# A minibinder along a strand of a Sphingomonadales thioesterase domain

The target, a thioesterase domain-containing protein from Sphingomonadales: MKEQKNPREGFRLITPMRVRYAECDLQGIVFNAHYLAFADVGMTEYMRALVAADRPRDERDMLGSFTRHFGGDNWVRHADVDYRAPAKADDLLDIAVRITRFGRTSYSLLVHLLRGEELLNVVNLTYVWFDPATEQVSPVSAKFIEAVSDFEIIKPERAVVNA

The starting design, a 92-residue minibinder: SRRAEELARFAEELRRVLEGISDPDDFDLSNFEASPNNVRFTINYRGPDGRRRMAYFNLPGFTADEIRARLSKVLEDYPELKARVERFLARR

Structure prediction before any mutation:
Amino acid sequence: MKEQKNPREGFRLITPMRVRYAECDLQGIVFNAHYLAFADVGMTEYMRALVAADRPRDERDMLGSFTRHFGGDNWVRHADVDYRAPAKADDLLDIAVRITRFGRTSYSLLVHLLRGEELLNVVNLTYVWFDPATEQVSPVSAKFIEAVSDFEIIKPERAVVNA
Amino acid sequence: SRRAEELARFAEELRRVLEGISDPDDFDLSNFEASPNNVRFTINYRGPDGRRRMAYFNLPGFTADEIRARLSKVLEDYPELKARVERFLARR
């Protein structure tokens, strides 16, 4: 008999979100493309949590605060959505997010979308670090890597740089 | 410019390859956009466990070579997609 893993295990940040009817088809099922937007909600709250120590009350300019604090922006390079079960109109979802891996100029976000104890979706995103002054992809900020490593229950892996 | 024309030609070729390997039951290109500094596309596909998946790609680059290099890297994580692309190109 196999034990089932707890889909919340290892996630420090979990954000609730209500599914709106506008996000659903005529049968009340969430359109598949919206799962990336749900993952973005979770990432936005993740960024907010990382800067909150310096700016806990003013969350209106979270992206600006992130850029000022860490010296860069992030840009989704790639995302993969694994559909396990549909979310429905008026569901209350829990969006669990953690950063799992750092490359030189990129990092990976794992997202579990849950309804109660049921894992509905797994989203894997790769972000690239973007220097807004040069408009170029650049190495991930060491400050950001440290903040994430201090935040996460399960520390992110580091990519091996091939020579 | 010459770079922009070369990138547009590469992007159009890539779109045609992705459309050419499409199979409604297993693989489908659902969105493809090109701009002067990136190529973006979305595929719906069946993962190795038989479950439905969606993958979104946003490949930055100002030249076809830059985008090709980035595409080659991401295709390493998608062996079924890589194989389909390679098979399609071999029939040319």

The site ran along the target's strand from W75 to Y83, with R84 just beyond it and L36 on a nearby helix. The binder laid its fourth strand alongside, pairing the backbones of R52, M54, Y56 and N58 with target Y83, V81, A79 and R77, respectively.

All structures here were modelled, and the effects on binding were predicted from them rather than measured. Each mutant was made from the best design so far, which I call the baseline.

## The binder's second helix and an outlying loop

The first mutant combined R70Y and D77E in the binder's second helix, where neither original residue touched the target steadily. My read on the pair: probably a gain in predicted affinity. Y70 lay against target R77, while binder F62 and V74 settled against target R77 and H78. E77 made no steady contact, so the tyrosine seems the likelier contributor, though neither was tested alone. Both were carried forward.

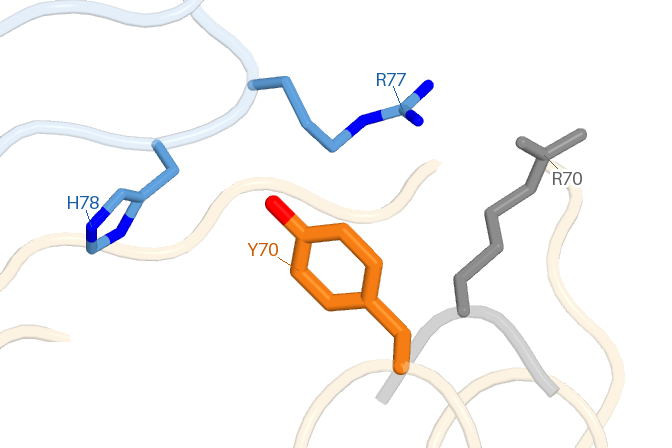
R70Y near target R77 and H78, with the old side chain gray, the new one orange and target residues blue. Here and below, any dashes link polar atoms that lie close in one sampled model; some don't hold up in repeat predictions, and the text doesn't count them.

P24G replaced a loop proline that lay away from the target. It yielded a binder predicted to grip about as firmly as the baseline. Glycine made no contact either, and the loop apparently tolerated the flexibility. Proline stayed.

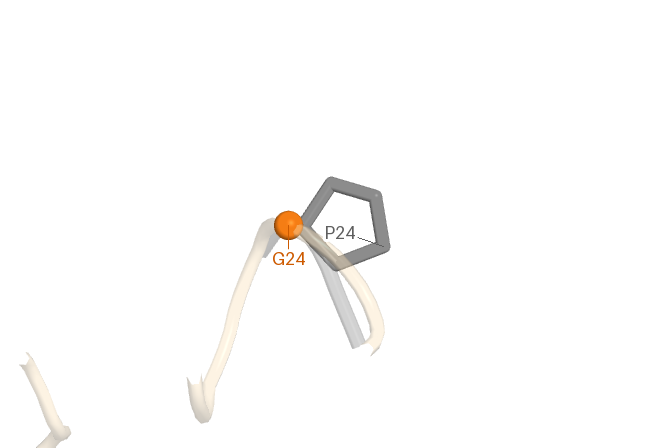
P24G, with no target residue close enough to draw.

## The paired strand and its flanks

A55S changed a fourth-strand alanine that only grazed target H78, A79 and D80. Predicted binding rose sharply. Serine hydrogen-bonded to target H78 and D80, while binder Y78 gave up its own bonds to them. A small hydroxyl probably suited the narrow space between these polar side chains. S55 joined the baseline.

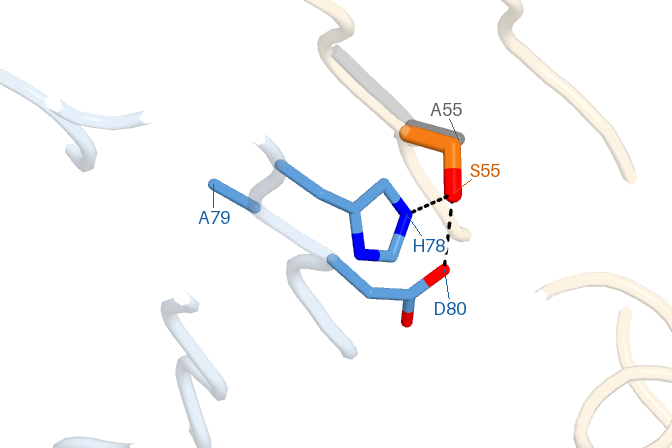
A55S beside target H78, A79 and D80.

R53K, on the same strand, replaced an arginine that formed a salt bridge with target D80 and leaned on D82. With lysine, the binder was predicted to grip worse. K53 paired with D82 instead, and binder Y45 and Y78 lost contacts around target D80. Charge alone seemed insufficient, perhaps because arginine's broad guanidinium group organized this cluster. Arginine stayed.

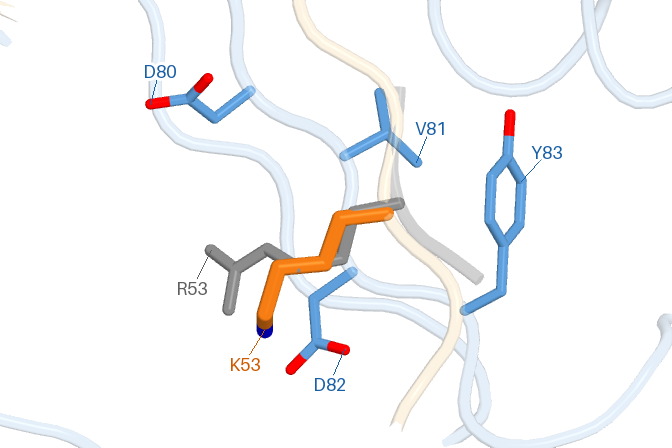
R53K opposite target D80, V81, D82 and Y83.

Y70W exchanged the helical tyrosine that rested against target R77. I read the prediction as a large loss in affinity. Tryptophan still met R77 and reached target V137, but binder F62 and V74 came away from target R77 and H78. The bigger ring may have unseated its neighbours, and it was not kept.

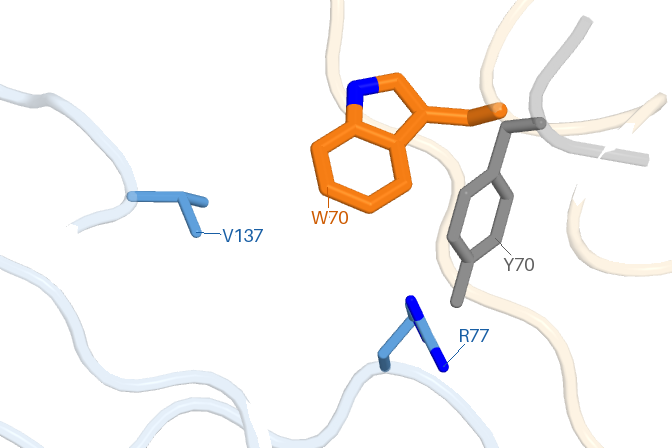
Y70W near target R77 and V137, with the old binder laid onto the new pose.

S55K and Y56N came together in mid-strand, where serine had bonded to target H78 and D80 and tyrosine had covered L36 and V76. They yielded a binder expected to hold far less firmly than the baseline. K55 gained a salt bridge to D80 but lost the serine's hydrogen bonds, and N56 kept only the backbone pairing with target A79. Either lysine's bulk or the missing ring could have been responsible, and neither substitution was retained.

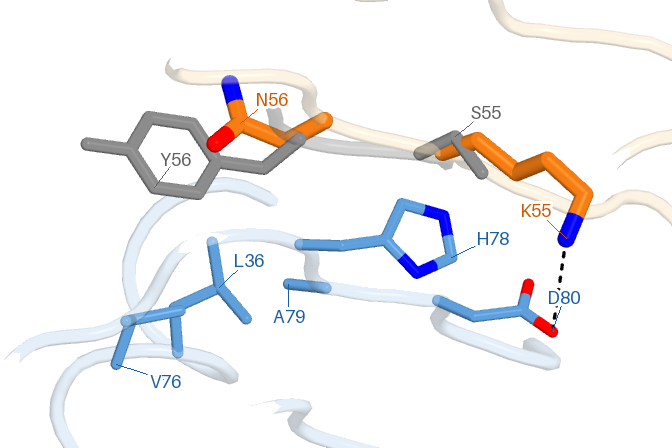
Y56N and S55K with target L36, V76, H78, A79 and D80.

R51W removed an arginine at the start of the strand that paired with target D82 and lay against the like-charged R84. Computed binding dropped steeply. Tryptophan touched target Y83 and R84, but the salt bridge was gone, as was binder Y45's bond to target D80. The attraction to D82 probably outweighed any repulsion from R84, and R51 remained.

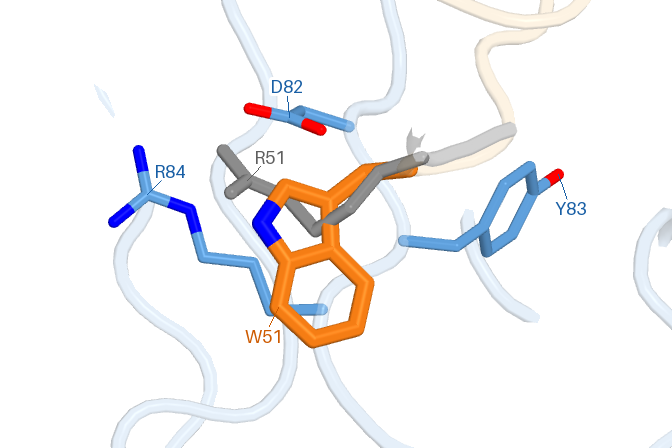
R51W beside target D82, Y83 and R84.

## The hydrophobic patch around target L36

M54V altered a strand methionine nestled among target L36, V81 and Y83. With valine, the modelled grip was far worse. The backbone bond to V81 survived, but the side chain met only Y83, presumably being too short to span the patch.

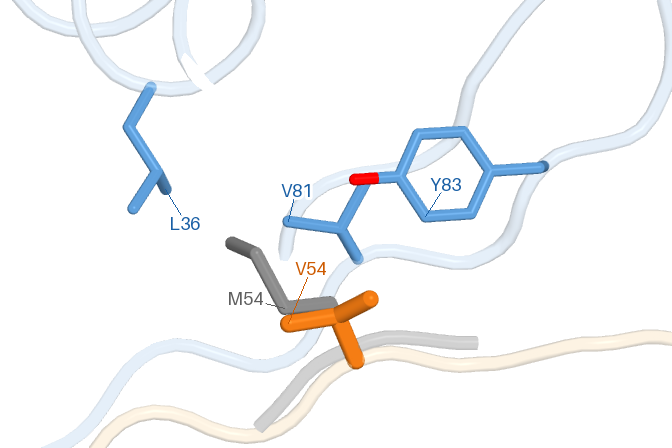
M54V facing target L36, V81 and Y83.

M54R started again from that methionine and its hydrophobic contacts. My read here: probably a loss in predicted affinity. Arginine likewise kept just the backbone bond and the contact with target Y83. It had the length, but its charged tip was probably a poor match for this greasy surface.

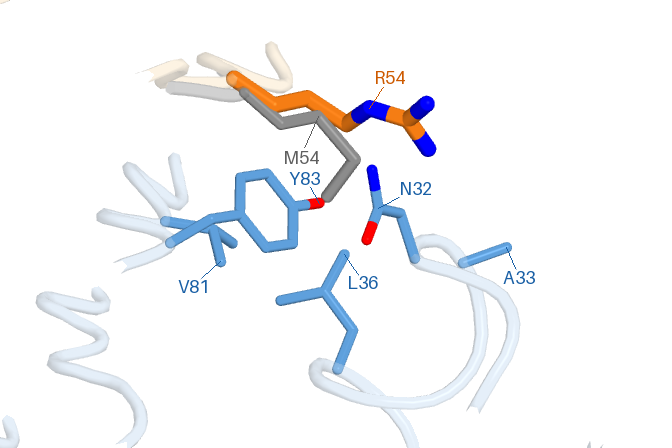
M54R among target N32, A33, L36, V81 and Y83.

M54L changed the same methionine, together with F62V at a loop phenylalanine that leaned on target R77. The resulting binder was predicted to grip much less firmly. Leucine preserved methionine's contacts and added target N32, whereas V62 lost touch with the target, and binder L59 and V74 lost contacts too. That casts suspicion on F62V without clearing leucine. The baseline kept M54 and F62.

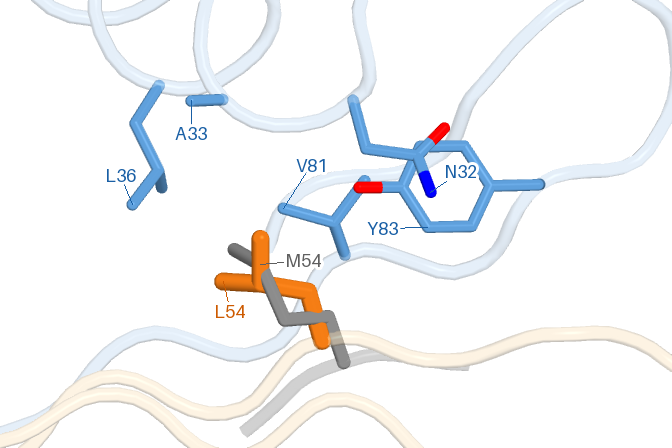
M54L among target N32, A33, L36, V81 and Y83.

## Around target W75 and R77

N58Q lengthened a strand asparagine that hydrogen-bonded to the backbone of target V76 and paired with R77. Predicted binding fell. Glutamine kept those bonds and even touched target W75, so the contacts did not explain the result. Asparagine stayed.

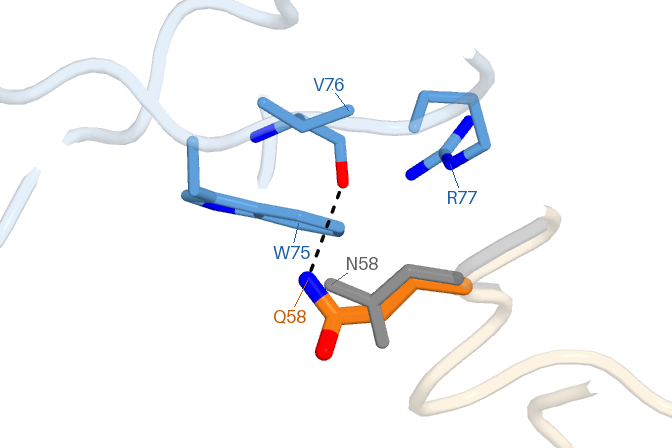
N58Q alongside target W75, V76 and R77.

P60F replaced a loop proline that had no steady target contact in the baseline. With phenylalanine, the binder was expected to grip better. The ring lay against target W75, V128, F130 and V137, and new backbone hydrogen bonds linked binder positions 58 and 60 to target R77. The gain may have come from freeing the backbone of proline's constraints as much as from the ring. F60 entered the baseline.

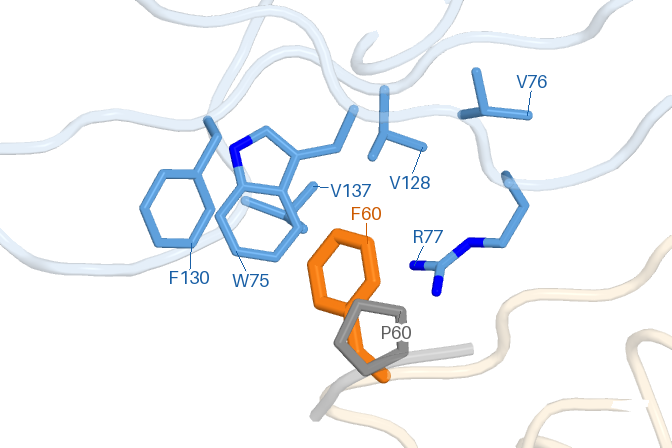
P60F with target W75, V76, R77, V128, F130 and V137.

## The middle of the site and its bordering loops

Y56F removed the hydroxyl from a strand tyrosine that now touched target V76 and paired with A79. I read this as probably no real difference in predicted affinity. Phenylalanine made the same contacts, suggesting that the hydroxyl was dispensable. The baseline kept tyrosine.

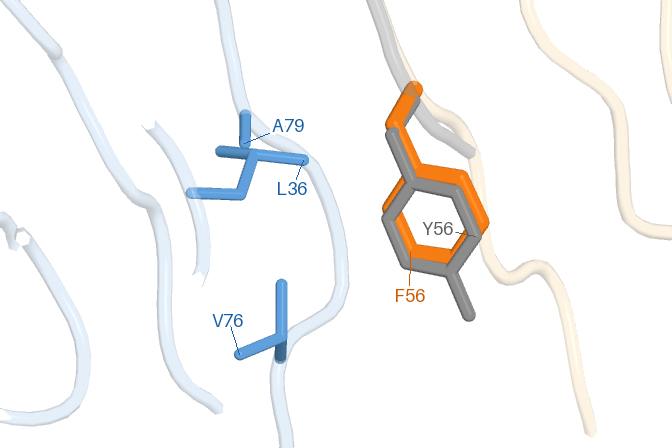
Y56F near target L36, V76 and A79.

S55E and Y78L changed binder residues that both engaged target H78 and D80, the strand serine by hydrogen bonding and the loop tyrosine by packing. They yielded a far weaker binder in the prediction. E55 still bonded to target H78 but pressed its negative charge against D80, while L78 made no steady contact. Repulsion and lost packing were both plausible causes, and the pair was dropped.

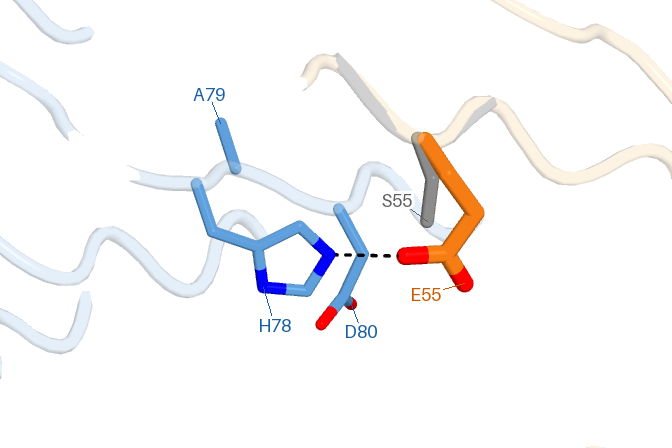
S55E beside target H78, A79 and D80.

Y70A and Y78H replaced the binder tyrosines resting on target R77 and on target H78 and D80, respectively. Modelled binding fell a long way. Neither new residue touched the target steadily, and binder Y45 and R53 let go of target D80, although binder K73 formed a salt bridge with it. The rings may have braced the paired strand, but their effects could not be separated. Both tyrosines stayed.

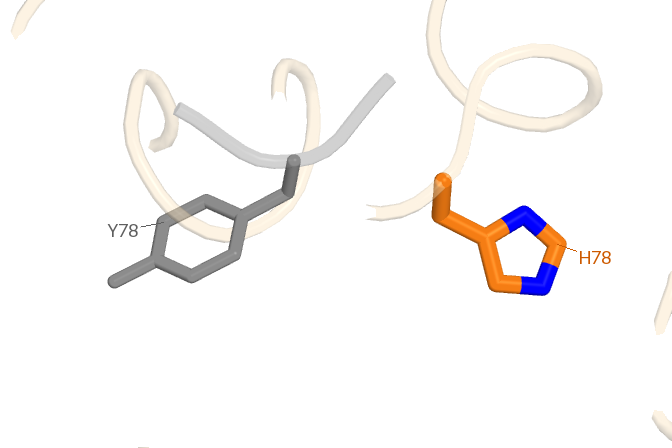
Binder Y78H, with the old binder laid onto the new pose and no target residue close enough to draw.

V17F changed a first-helix valine with no steady target contact, while F60R replaced the loop ring lying on target W75, V128, F130 and V137. With both, the binder was predicted to grip better. R60 kept only the W75 contact and the backbone bond to target R77, and F17 stayed off the interface. The contacts did not explain the gain, and neither substitution can be credited alone. Both were kept.

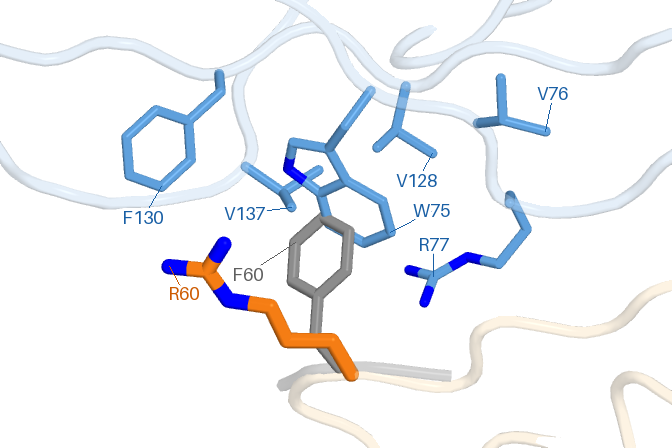
F60R with target W75, V76, R77, V128, F130 and V137.

## The whole interface

The best design carried V17F, A55S, P60R, R70Y and D77E: SRRAEELARFAEELRRFLEGISDPDDFDLSNFEASPNNVRFTINYRGPDGRRRMSYFNLRGFTADEIRAYLSKVLEEYPELKARVERFLARR

Its predicted binding was far better than the starting design's, and its interface was modelled with confidence. In this complex, binder E77 also formed a salt bridge with target R101.

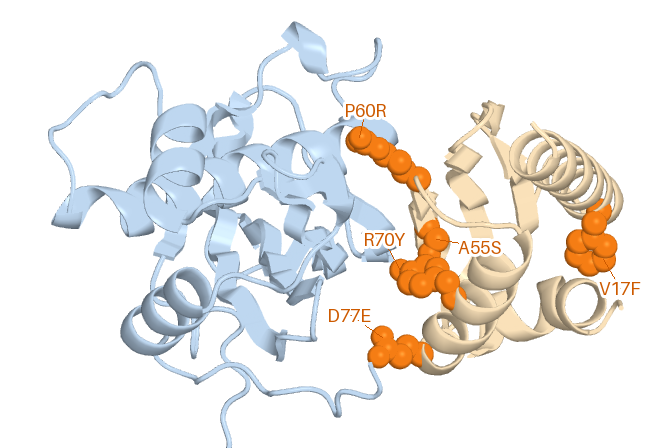
The final complex, with the target pale blue, the binder pale orange and side chains that differ from the start as orange spheres.

The predictions favored a binder strand paired along target R77 to Y83, with side chains matched to two kinds of surface. Toward target L36, V76, V81 and Y83, they favored methionine at binder position 54 and an aromatic ring at 56. Toward the polar row of target H78, D80 and D82, they favored serine at 55 and arginines at 51 and 53.

Around that core, the preferred binder kept N58, set Y70 and F62 against target R77, and laid Y78 over target H78 and D80. Binder position 60 accepted phenylalanine or, alongside V17F, arginine, each touching target W75 and making a backbone bond to R77. The predictions argued against shortening or charging position 54, enlarging 58 or 70, and giving up the strand arginines. Less certainly, since the evidence came from double mutants, they also disfavored long charged residues at 55 and the removal of the rings at 56, 62, 70 and 78.